Scientist: A loop phenylalanine, with leucine and proline side chains nearby, marks this site on the Pseudomonas pyocin activator protein PrtN.

The target sequence is: MQEHIEIETLASELEDDLVDRYGLMLGSTALWRELGYASHEAFRKAKQRGRIEVPLFDVPNRRGSFALSKEVATWIAKQRFAPAKQADAMQKEAH

The starting minibinder, 67 residues long, is: PRTEFEEAVITVMRNARQKGYSPRTIFKIGLAVWVFLKREGDPEARAFDLAALRALFDEVMREELAQ

Predicted starting complex, target first:
Amino acid sequence: MQEHIEIETLASELEDDLVDRYGLMLGSTALWRELGYASHEAFRKAKQRGRIEVPLFDVPNRRGSFALSKEVATWIAKQRFAPAKQADAMQKEAH
Amino acid sequence: PRTEFEEAVITVMRNARQKGYSPRTIFKIGLAVWVFLKREGDPEARAFDLAALRALFDEVMREELAQ
Repeated sequence: MQEHIEIETLASELEDDLVDRYGLMLGSTALWRELGYASHEAFRKAKQRGRIEVPLFDVPNRRGSFALSKEVATWIAKQRFAPAKQADAMQKEAH
Repeated sequence: PRTEFEEAVITVMRNARQKGYSPRTIFKIGLAVWVFLKREGDPEARAFDLAALRALFDEVMREELAQ
């Protein structure tokens, strides 16, 4: 419960930042940079291999993939708490 | 008759439906594309409103039932 609340709080703050900078959706260079890829090619290979966890969509007459700013923000926030396996082990021992 | 802008919005939502995204996600994608095209200055996007977006969304969801 505490971790879920922290993820939602961080995701909301990140969404506000992404919306201020890009609007309701991200595409092109902004998208793969915010997802942490080093290059468009790295992103393209990950997409081809089905590794992009954020929902992607295409826009008619626009190149490249797009994602909702909300979904990108949520994904980033979850990465901040990715060591849940270590936290889970500590919970078992702690009390 | 549907404008080229409206065709873009409904196409995005149809594609999202085909990918299996939730109705909430499908609607948000349509909204985001509308706002994006409005900010680019598309005059049909500027004339568009939320009721029209909901009507297109409802059409997309009804098509799934007809299949």

How do they meet?

Colleague: All structures and binding effects here are computed, not measured. The binder's second helix lies across that phenylalanine, target F57, and target L24, M25 and L68. Its first helix and the following loop meet target P60, P55 and L56.

Scientist: Binder A8 rests on target P60, while binder R46, in helix 3, has no steady partner. Does A8D+R46E improve affinity?

Colleague: Yes, predicted affinity improves, and this mutant becomes the reference, the design that further mutations build on and are compared with. D8 still rests on target P60 and E46 stays free, so the contacts don't explain the gain.

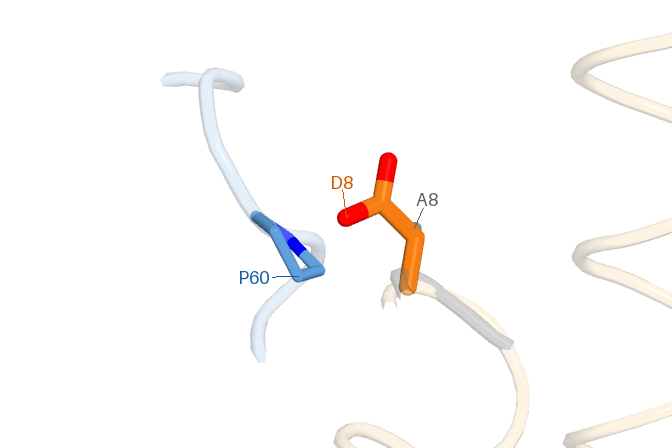
A8D beside target P60, with the old side chain gray, the new one orange and target residues blue. Each close-up shows one of several predicted models, with close polar atoms joined by dashes; the text follows the consensus of the predictions, so the two can differ.

Scientist: In helix 2, T25 grazes target L68 and E71, and I29 sits against target F57 and L68. What is the expected effect of T25H+I29V?

Colleague: It is expected to diminish binding greatly. H25 meets target P55 and E71, and V29 keeps both partners, but binder V12 leaves target P60 and binder Y21 loses its hydrogen bond to the target L56 backbone. A larger side chain beside a smaller one may tilt the helix.

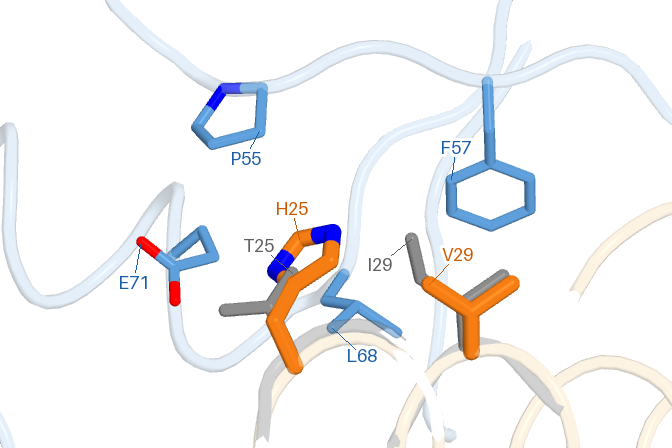
T25H+I29V with target P55, F57, L68 and E71.

Scientist: Binder D8 and T11 touch target P60, and K28 lies near the like-charged target K70. What happens with D8K+T11I+K28L?

Colleague: Predicted binding decreases. K8 keeps target P60 and L28 reaches target L68, but I11 has no steady contact and binder V33 leaves target M25. Those losses may outweigh any relief of charge repulsion.

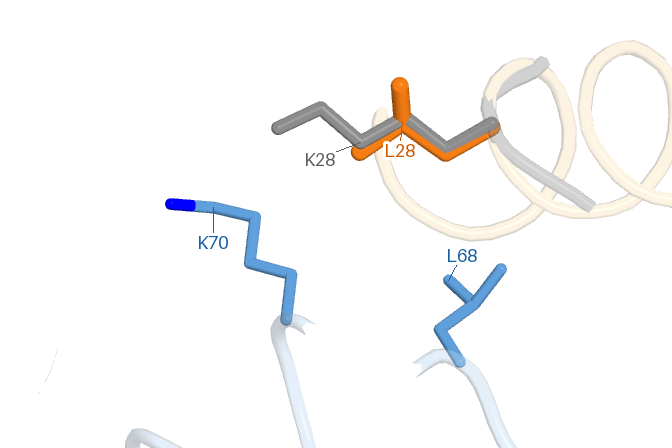
K28L with target L68 and K70.

Scientist: Does T11V+I29F improve affinity, given that T11 touches target P60 and I29 touches target F57 and L68?

Colleague: No, predicted affinity drops sharply. Both positions keep their partners, but binder V12 shifts from target P60 to F57 and V59, and binder Y21 loses target P55 and L56. The bulky ring probably forces the binder to sit differently.

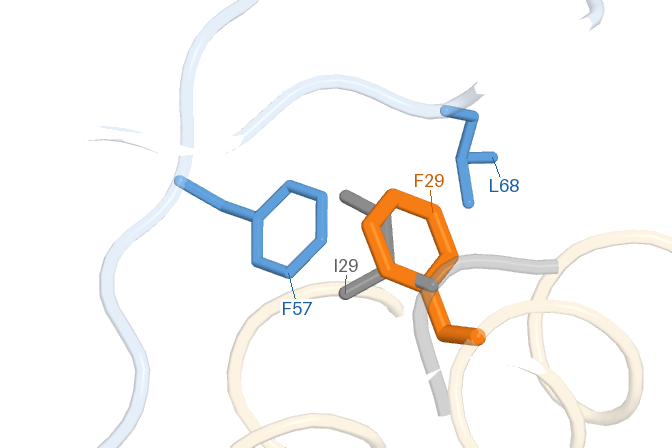
I29F with target F57 and L68.

Scientist: Binder L37 only brushes target R62, and binder E46 and R54 have no steady contacts. What should I expect from L37H+E46K+R54E?

Colleague: Expect much weaker binding. None of the new residues engages the target, though binder V12 trades target P60 for F57 and binder Y21 adds packing against target L56. The contacts offer no clear cause.

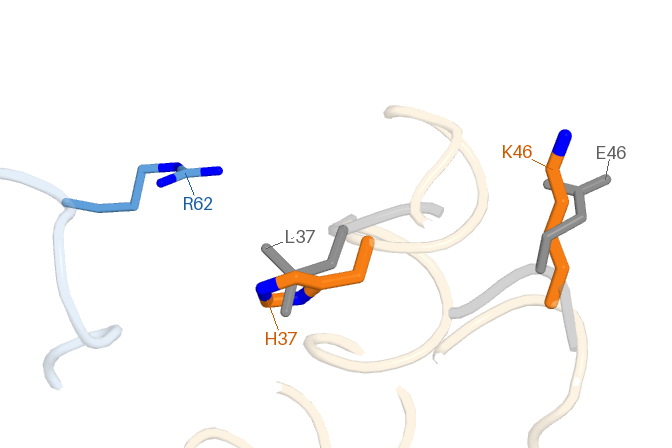
L37H and E46K, with target R62.

Scientist: Binder E40 forms a salt bridge with target R62, and I29 covers target F57 and L68. What happens with I29V+E40Q?

Colleague: Predicted binding decreases steeply, and the mutant cannot be placed reliably on the target. Glutamine lacks the charge for that bridge and valine offers less nonpolar surface, so two anchors may weaken together.

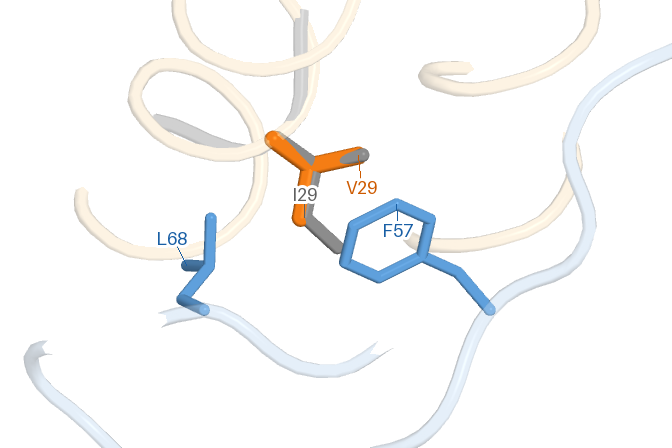
I29V with target F57 and L68.

Scientist: The binder's loop residue Y21 lies on target P55 and hydrogen-bonds to the target L56 backbone. Does Y21L+I29M, which also changes the partner of target F57 and L68, improve affinity?

Colleague: No, modelled affinity falls a long way. M29 retains both partners, but L21 holds nothing steadily. Leucine has no hydroxyl for hydrogen bonding, and flexible methionine may fit less snugly than isoleucine.

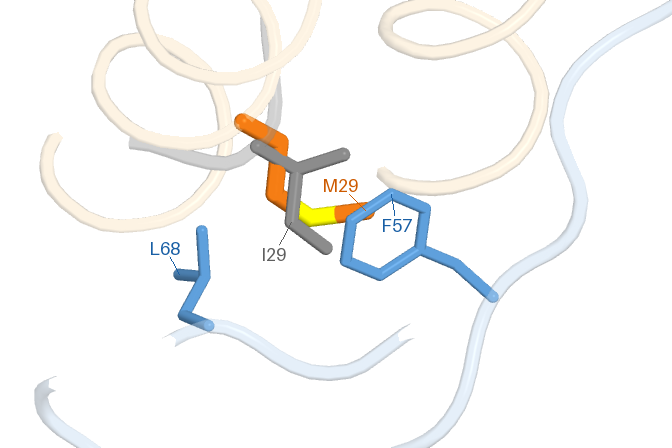
I29M with target F57 and L68.

Scientist: Binder V35 touches target L24, L37 skims target R62, and the binder's D58, in helix 4, has no partner. What is the expected effect of V35D+L37Y+D58R?

Colleague: It is expected to enhance binding, and all three mutations enter the reference. D35 keeps the packing and adds a hydrogen bond to the target L24 backbone, Y37 reaches target V59, and R58 stays free. Aspartate can accept a bond from an exposed loop amide, which may help, but no mutation is isolated.

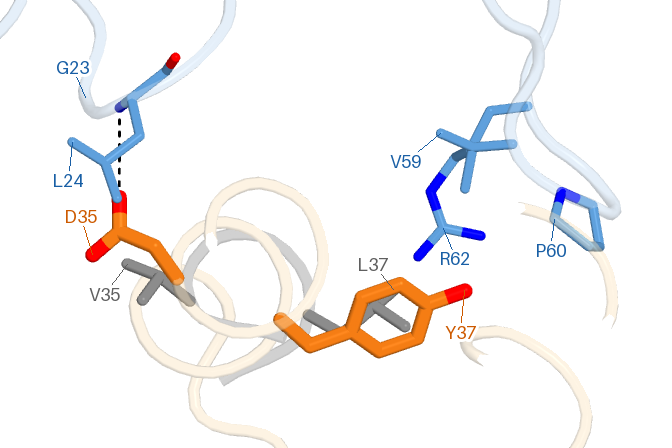
V35D and L37Y with target G23, L24, V59, P60 and R62.

Scientist: K28 is near target K70, I29 rests on target F57 and L68, and V33 now just grazes target M25, F57 and V59. What happens with K28E+I29T+V33T?

Colleague: Computed binding decreases drastically, with no dependable bound arrangement. Glutamate should suit the nearby lysine, so I suspect the two threonines, which bring hydroxyls to a nonpolar patch.

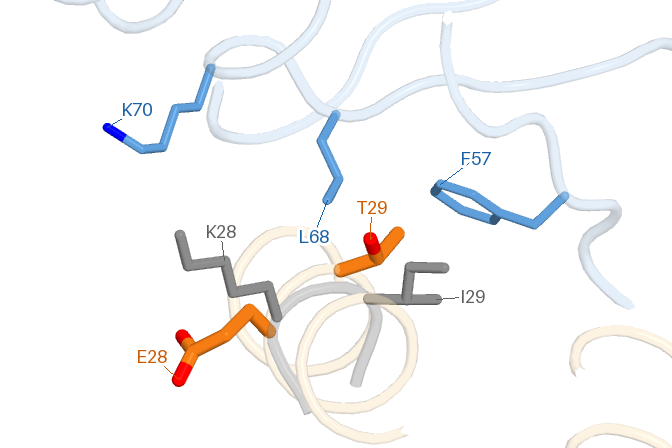
K28E and I29T, overlaid on the reference pose, with target F57, L68 and K70.

Scientist: A32 nestles against target L24 and M25, Y37 against target V59, and I29 against target F57 and L68. Does I29R+A32L+Y37L improve affinity?

Colleague: No, predicted affinity drops severely, and no trustworthy complex emerges. Arginine would bury a charge among hydrophobic residues, and leucine may overfill the space that alanine occupies.

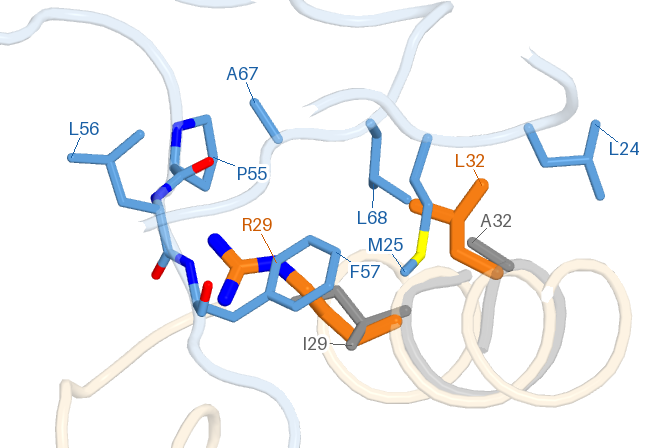
I29R and A32L, overlaid on the reference pose, with target residues including L24, M25, F57 and L68.

Scientist: K28 still neighbors target K70, and D35 both touches target L24 and bonds to its backbone. What should K28Q+D35N do?

Colleague: It is expected to have essentially no effect, so the reference stands. N35 preserves both interactions, and Q28 only brushes target L68 and K70. Apparently position 35 needs no charge, and removing the repulsion at 28 gains little here.

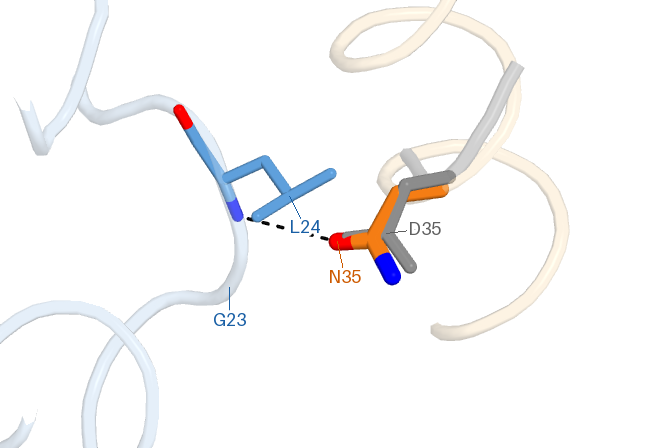
D35N with target G23 and L24.

Scientist: Binder R24, in helix 2, and E64, in a loop, have no steady partners, while K28 sits near target K70. What happens with R24E+K28G+E64P?

Colleague: Predicted binding increases, making this the reference. E24 forms a salt bridge with target K70, G28 grazes target L68, and P64 stays free. Binder T25 gains a hydrogen bond to target E71, although binder D35 loses its backbone bond and Y37 leaves target V59. Replacing two positive charges with one negative charge plausibly suits the target lysine, though each mutation's share is unknown.

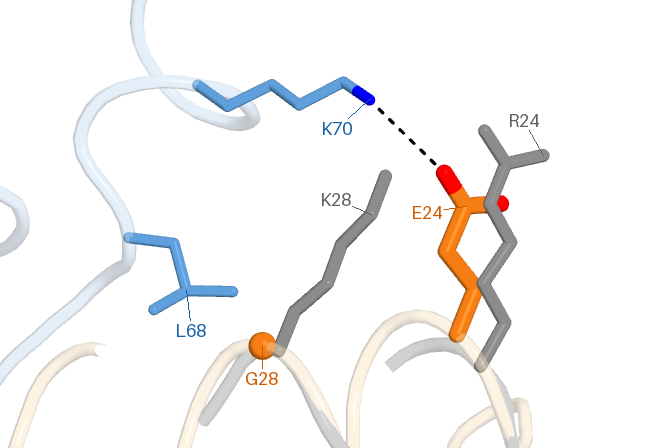
R24E and K28G with target L68 and K70.

Scientist: D8 touches target P60, binder P23 has no partner, and F36 lies against target M25 and R62. Does D8E+P23A+F36L improve affinity?

Colleague: No, predicted affinity is steady, and the reference stays. E8 keeps target P60, though binder T11 loses it, and A23 remains free. L36 still covers target M25, suggesting that an aromatic ring is dispensable there.

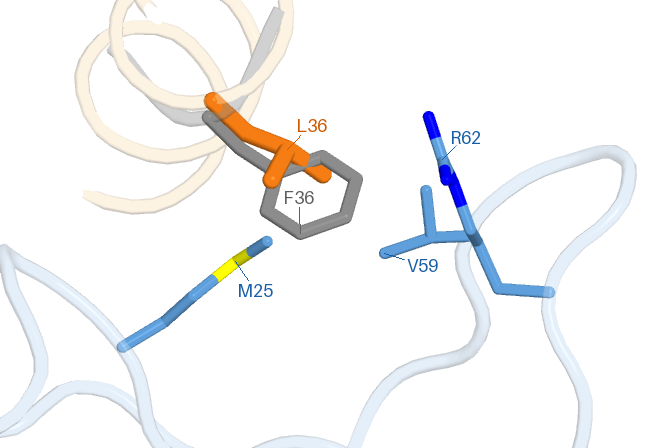
F36L with target M25, V59 and R62.

Scientist: Y21 holds target P55 and L56, E24 pairs with target K70, and A32 faces target L24 and M25. What is the expected effect of Y21L+E24S+A32Y?

Colleague: It is expected to diminish binding greatly, and the binder's placement becomes uncertain. The mutations probably remove a hydrogen bond and a salt bridge while wedging a large ring into a tight space.

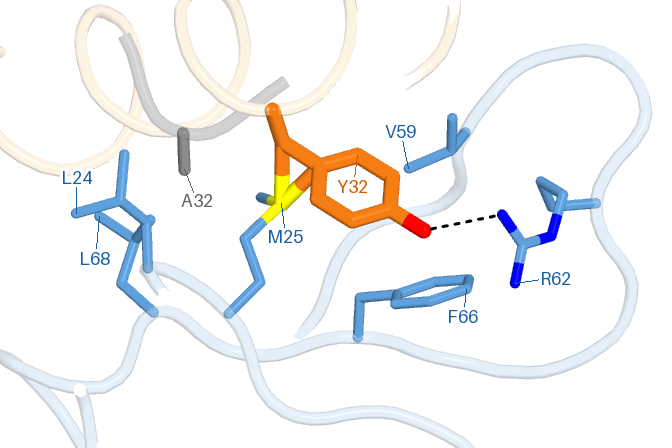
A32Y with target L24, M25, V59, R62, F66 and L68.

Scientist: Binder E59, in helix 4, and A66, near the chain's end, make no lasting target contact. What happens with E59R+A66S?

Colleague: Predicted binding stays put, as does the reference. Binder V12 slips off target P60, but neither new residue engages the target, which probably explains the indifference.

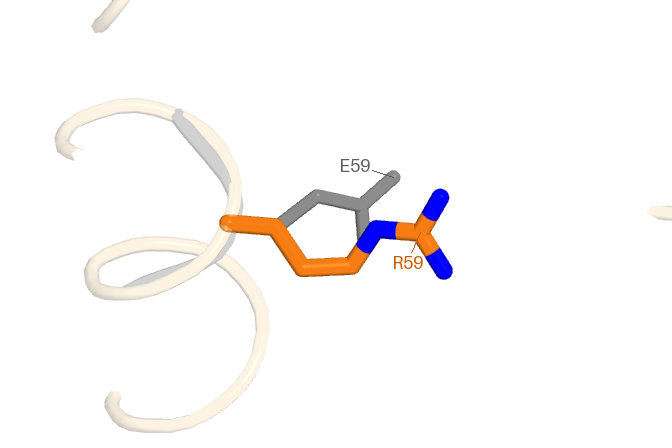
E59R, with no target residue close enough to draw.

Scientist: V12 rests on target P60, D35 touches target L24, and R39 skims target V19 and G23. Does V12K+D35E+R39I improve affinity?

Colleague: No, computed affinity drops sharply. There is no reliable complex to inspect, but lysine at binder position 12 may be a poor match for the nonpolar surface around the target proline.

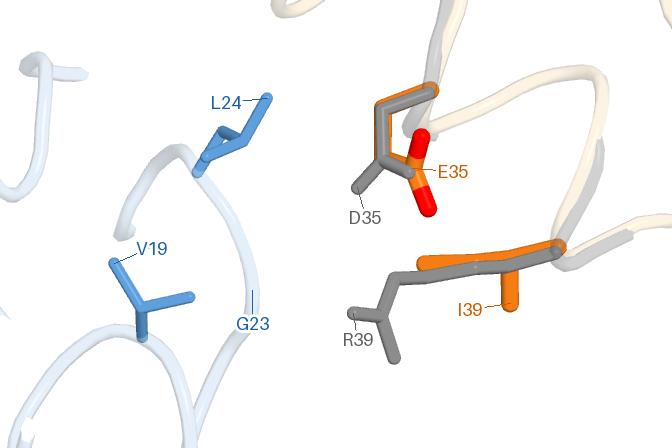
D35E and R39I, overlaid on the reference pose, with target V19, G23 and L24.

Scientist: D8 meets target P60, D35 meets target L24, and F36 meets target M25 and R62. What should I expect from D8E+D35E+F36L?

Colleague: Expect no real effect on binding, so the reference is unchanged. The new residues keep target P60, L24 and M25 respectively, presumably because each preserves its predecessor's chemical character. Tolerance of D35E here points toward V12K or R39I in the previous mutant.

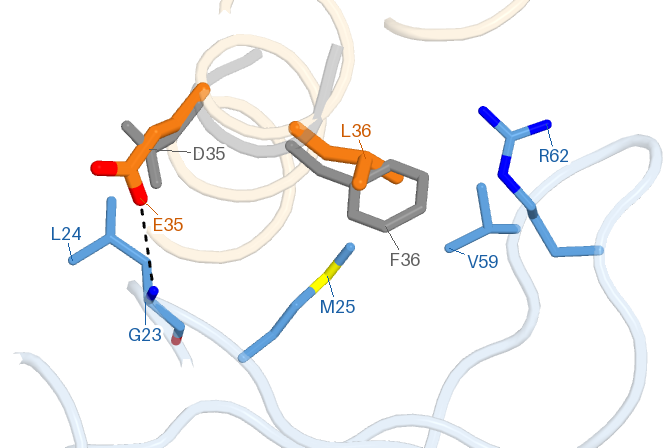
D35E and F36L with target G23, L24, M25, V59 and R62.

Scientist: Y21 grips target P55 and L56, V33 lightly touches target M25, F57 and V59, and D35 lies on target L24. What happens with Y21A+V33I+D35E?

Colleague: Predicted binding decreases. I33 presses on target F57 and E35 bonds to the target L24 backbone, but A21 has no partner and binder E24 loses its salt bridge. The gains apparently cannot replace the tyrosine's contacts and that charge pair.

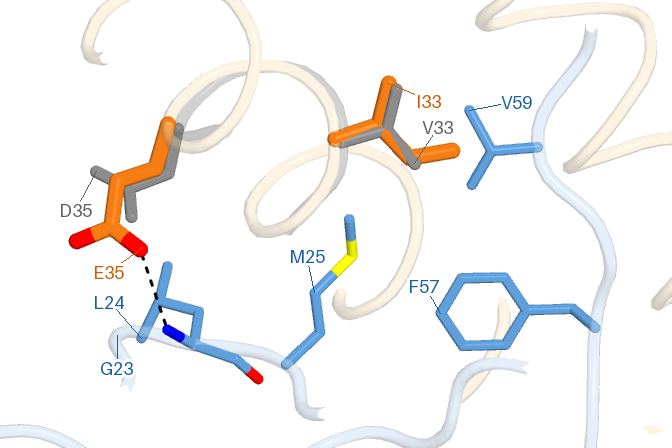
V33I and D35E with target G23, L24, M25, F57 and V59.

Scientist: With I29 on target F57 and L68, and D35 on target L24, does I29L+D35E improve affinity?

Colleague: No, predicted affinity drops steeply. L29 keeps both partners, and E35 adds target G23 and a backbone bond to target L24. However, binder V12 moves from target P60 to F57, and the salt bridge to target K70 breaks. Since D35E is tolerated elsewhere, leucine's different branching is the likelier cause.

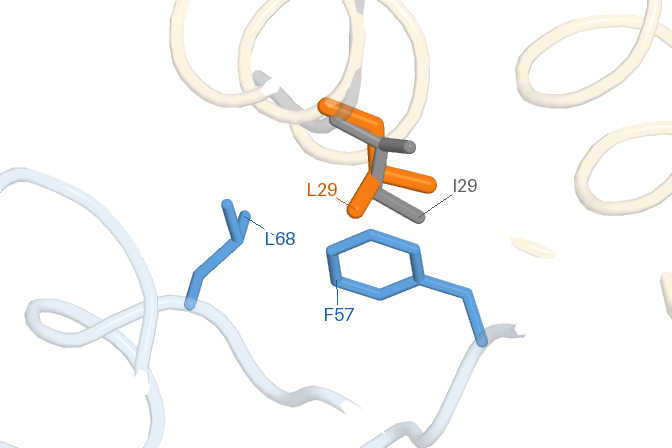
I29L with target F57 and L68.

Scientist: Which design comes out best overall?

Colleague: The one combining A8D+R46E, V35D+L37Y+D58R and R24E+K28G+E64P. It is predicted to bind far better than the start, with a confidently modelled interface.

Its sequence is: PRTEFEEDVITVMRNARQKGYSPETIFGIGLAVWDFYKREGDPEAEAFDLAALRALFREVMREPLAQ

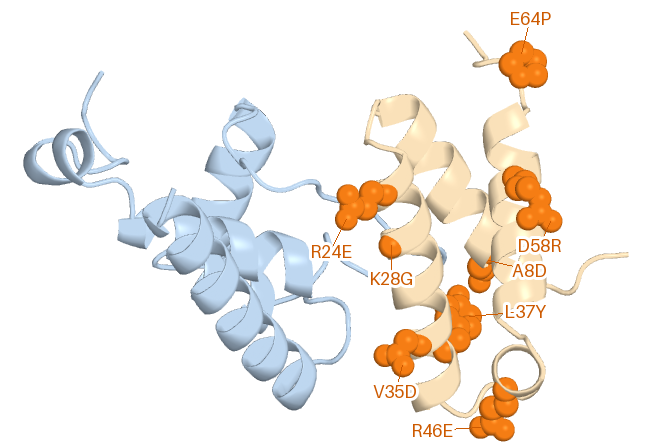
The final complex, with the target pale blue, the binder pale orange and side chains that differ from the start as orange spheres.

Scientist: So what does this target want from a binder?

Colleague: The predictions favor a closely fitted hydrophobic center, with isoleucine at binder position 29 against target F57 and L68, and a small alanine at 32 against target L24 and M25. Every mutant altering either fares far worse, though each carries other mutations too. They also favor tyrosine at 21 for target P55 and the L56 backbone, valine at 12 near target P60, and phenylalanine or leucine at 36 for target M25.

Around that center, they favor glutamates at binder positions 24 and 40 facing target K70 and R62, with threonine at 25 bonding to target E71. Binder position 35 accepts aspartate, asparagine or glutamate beside target L24. They argue against polar or charged groups in the center, extra bulk at 32, losing the tyrosine, and even conservative replacements at 29.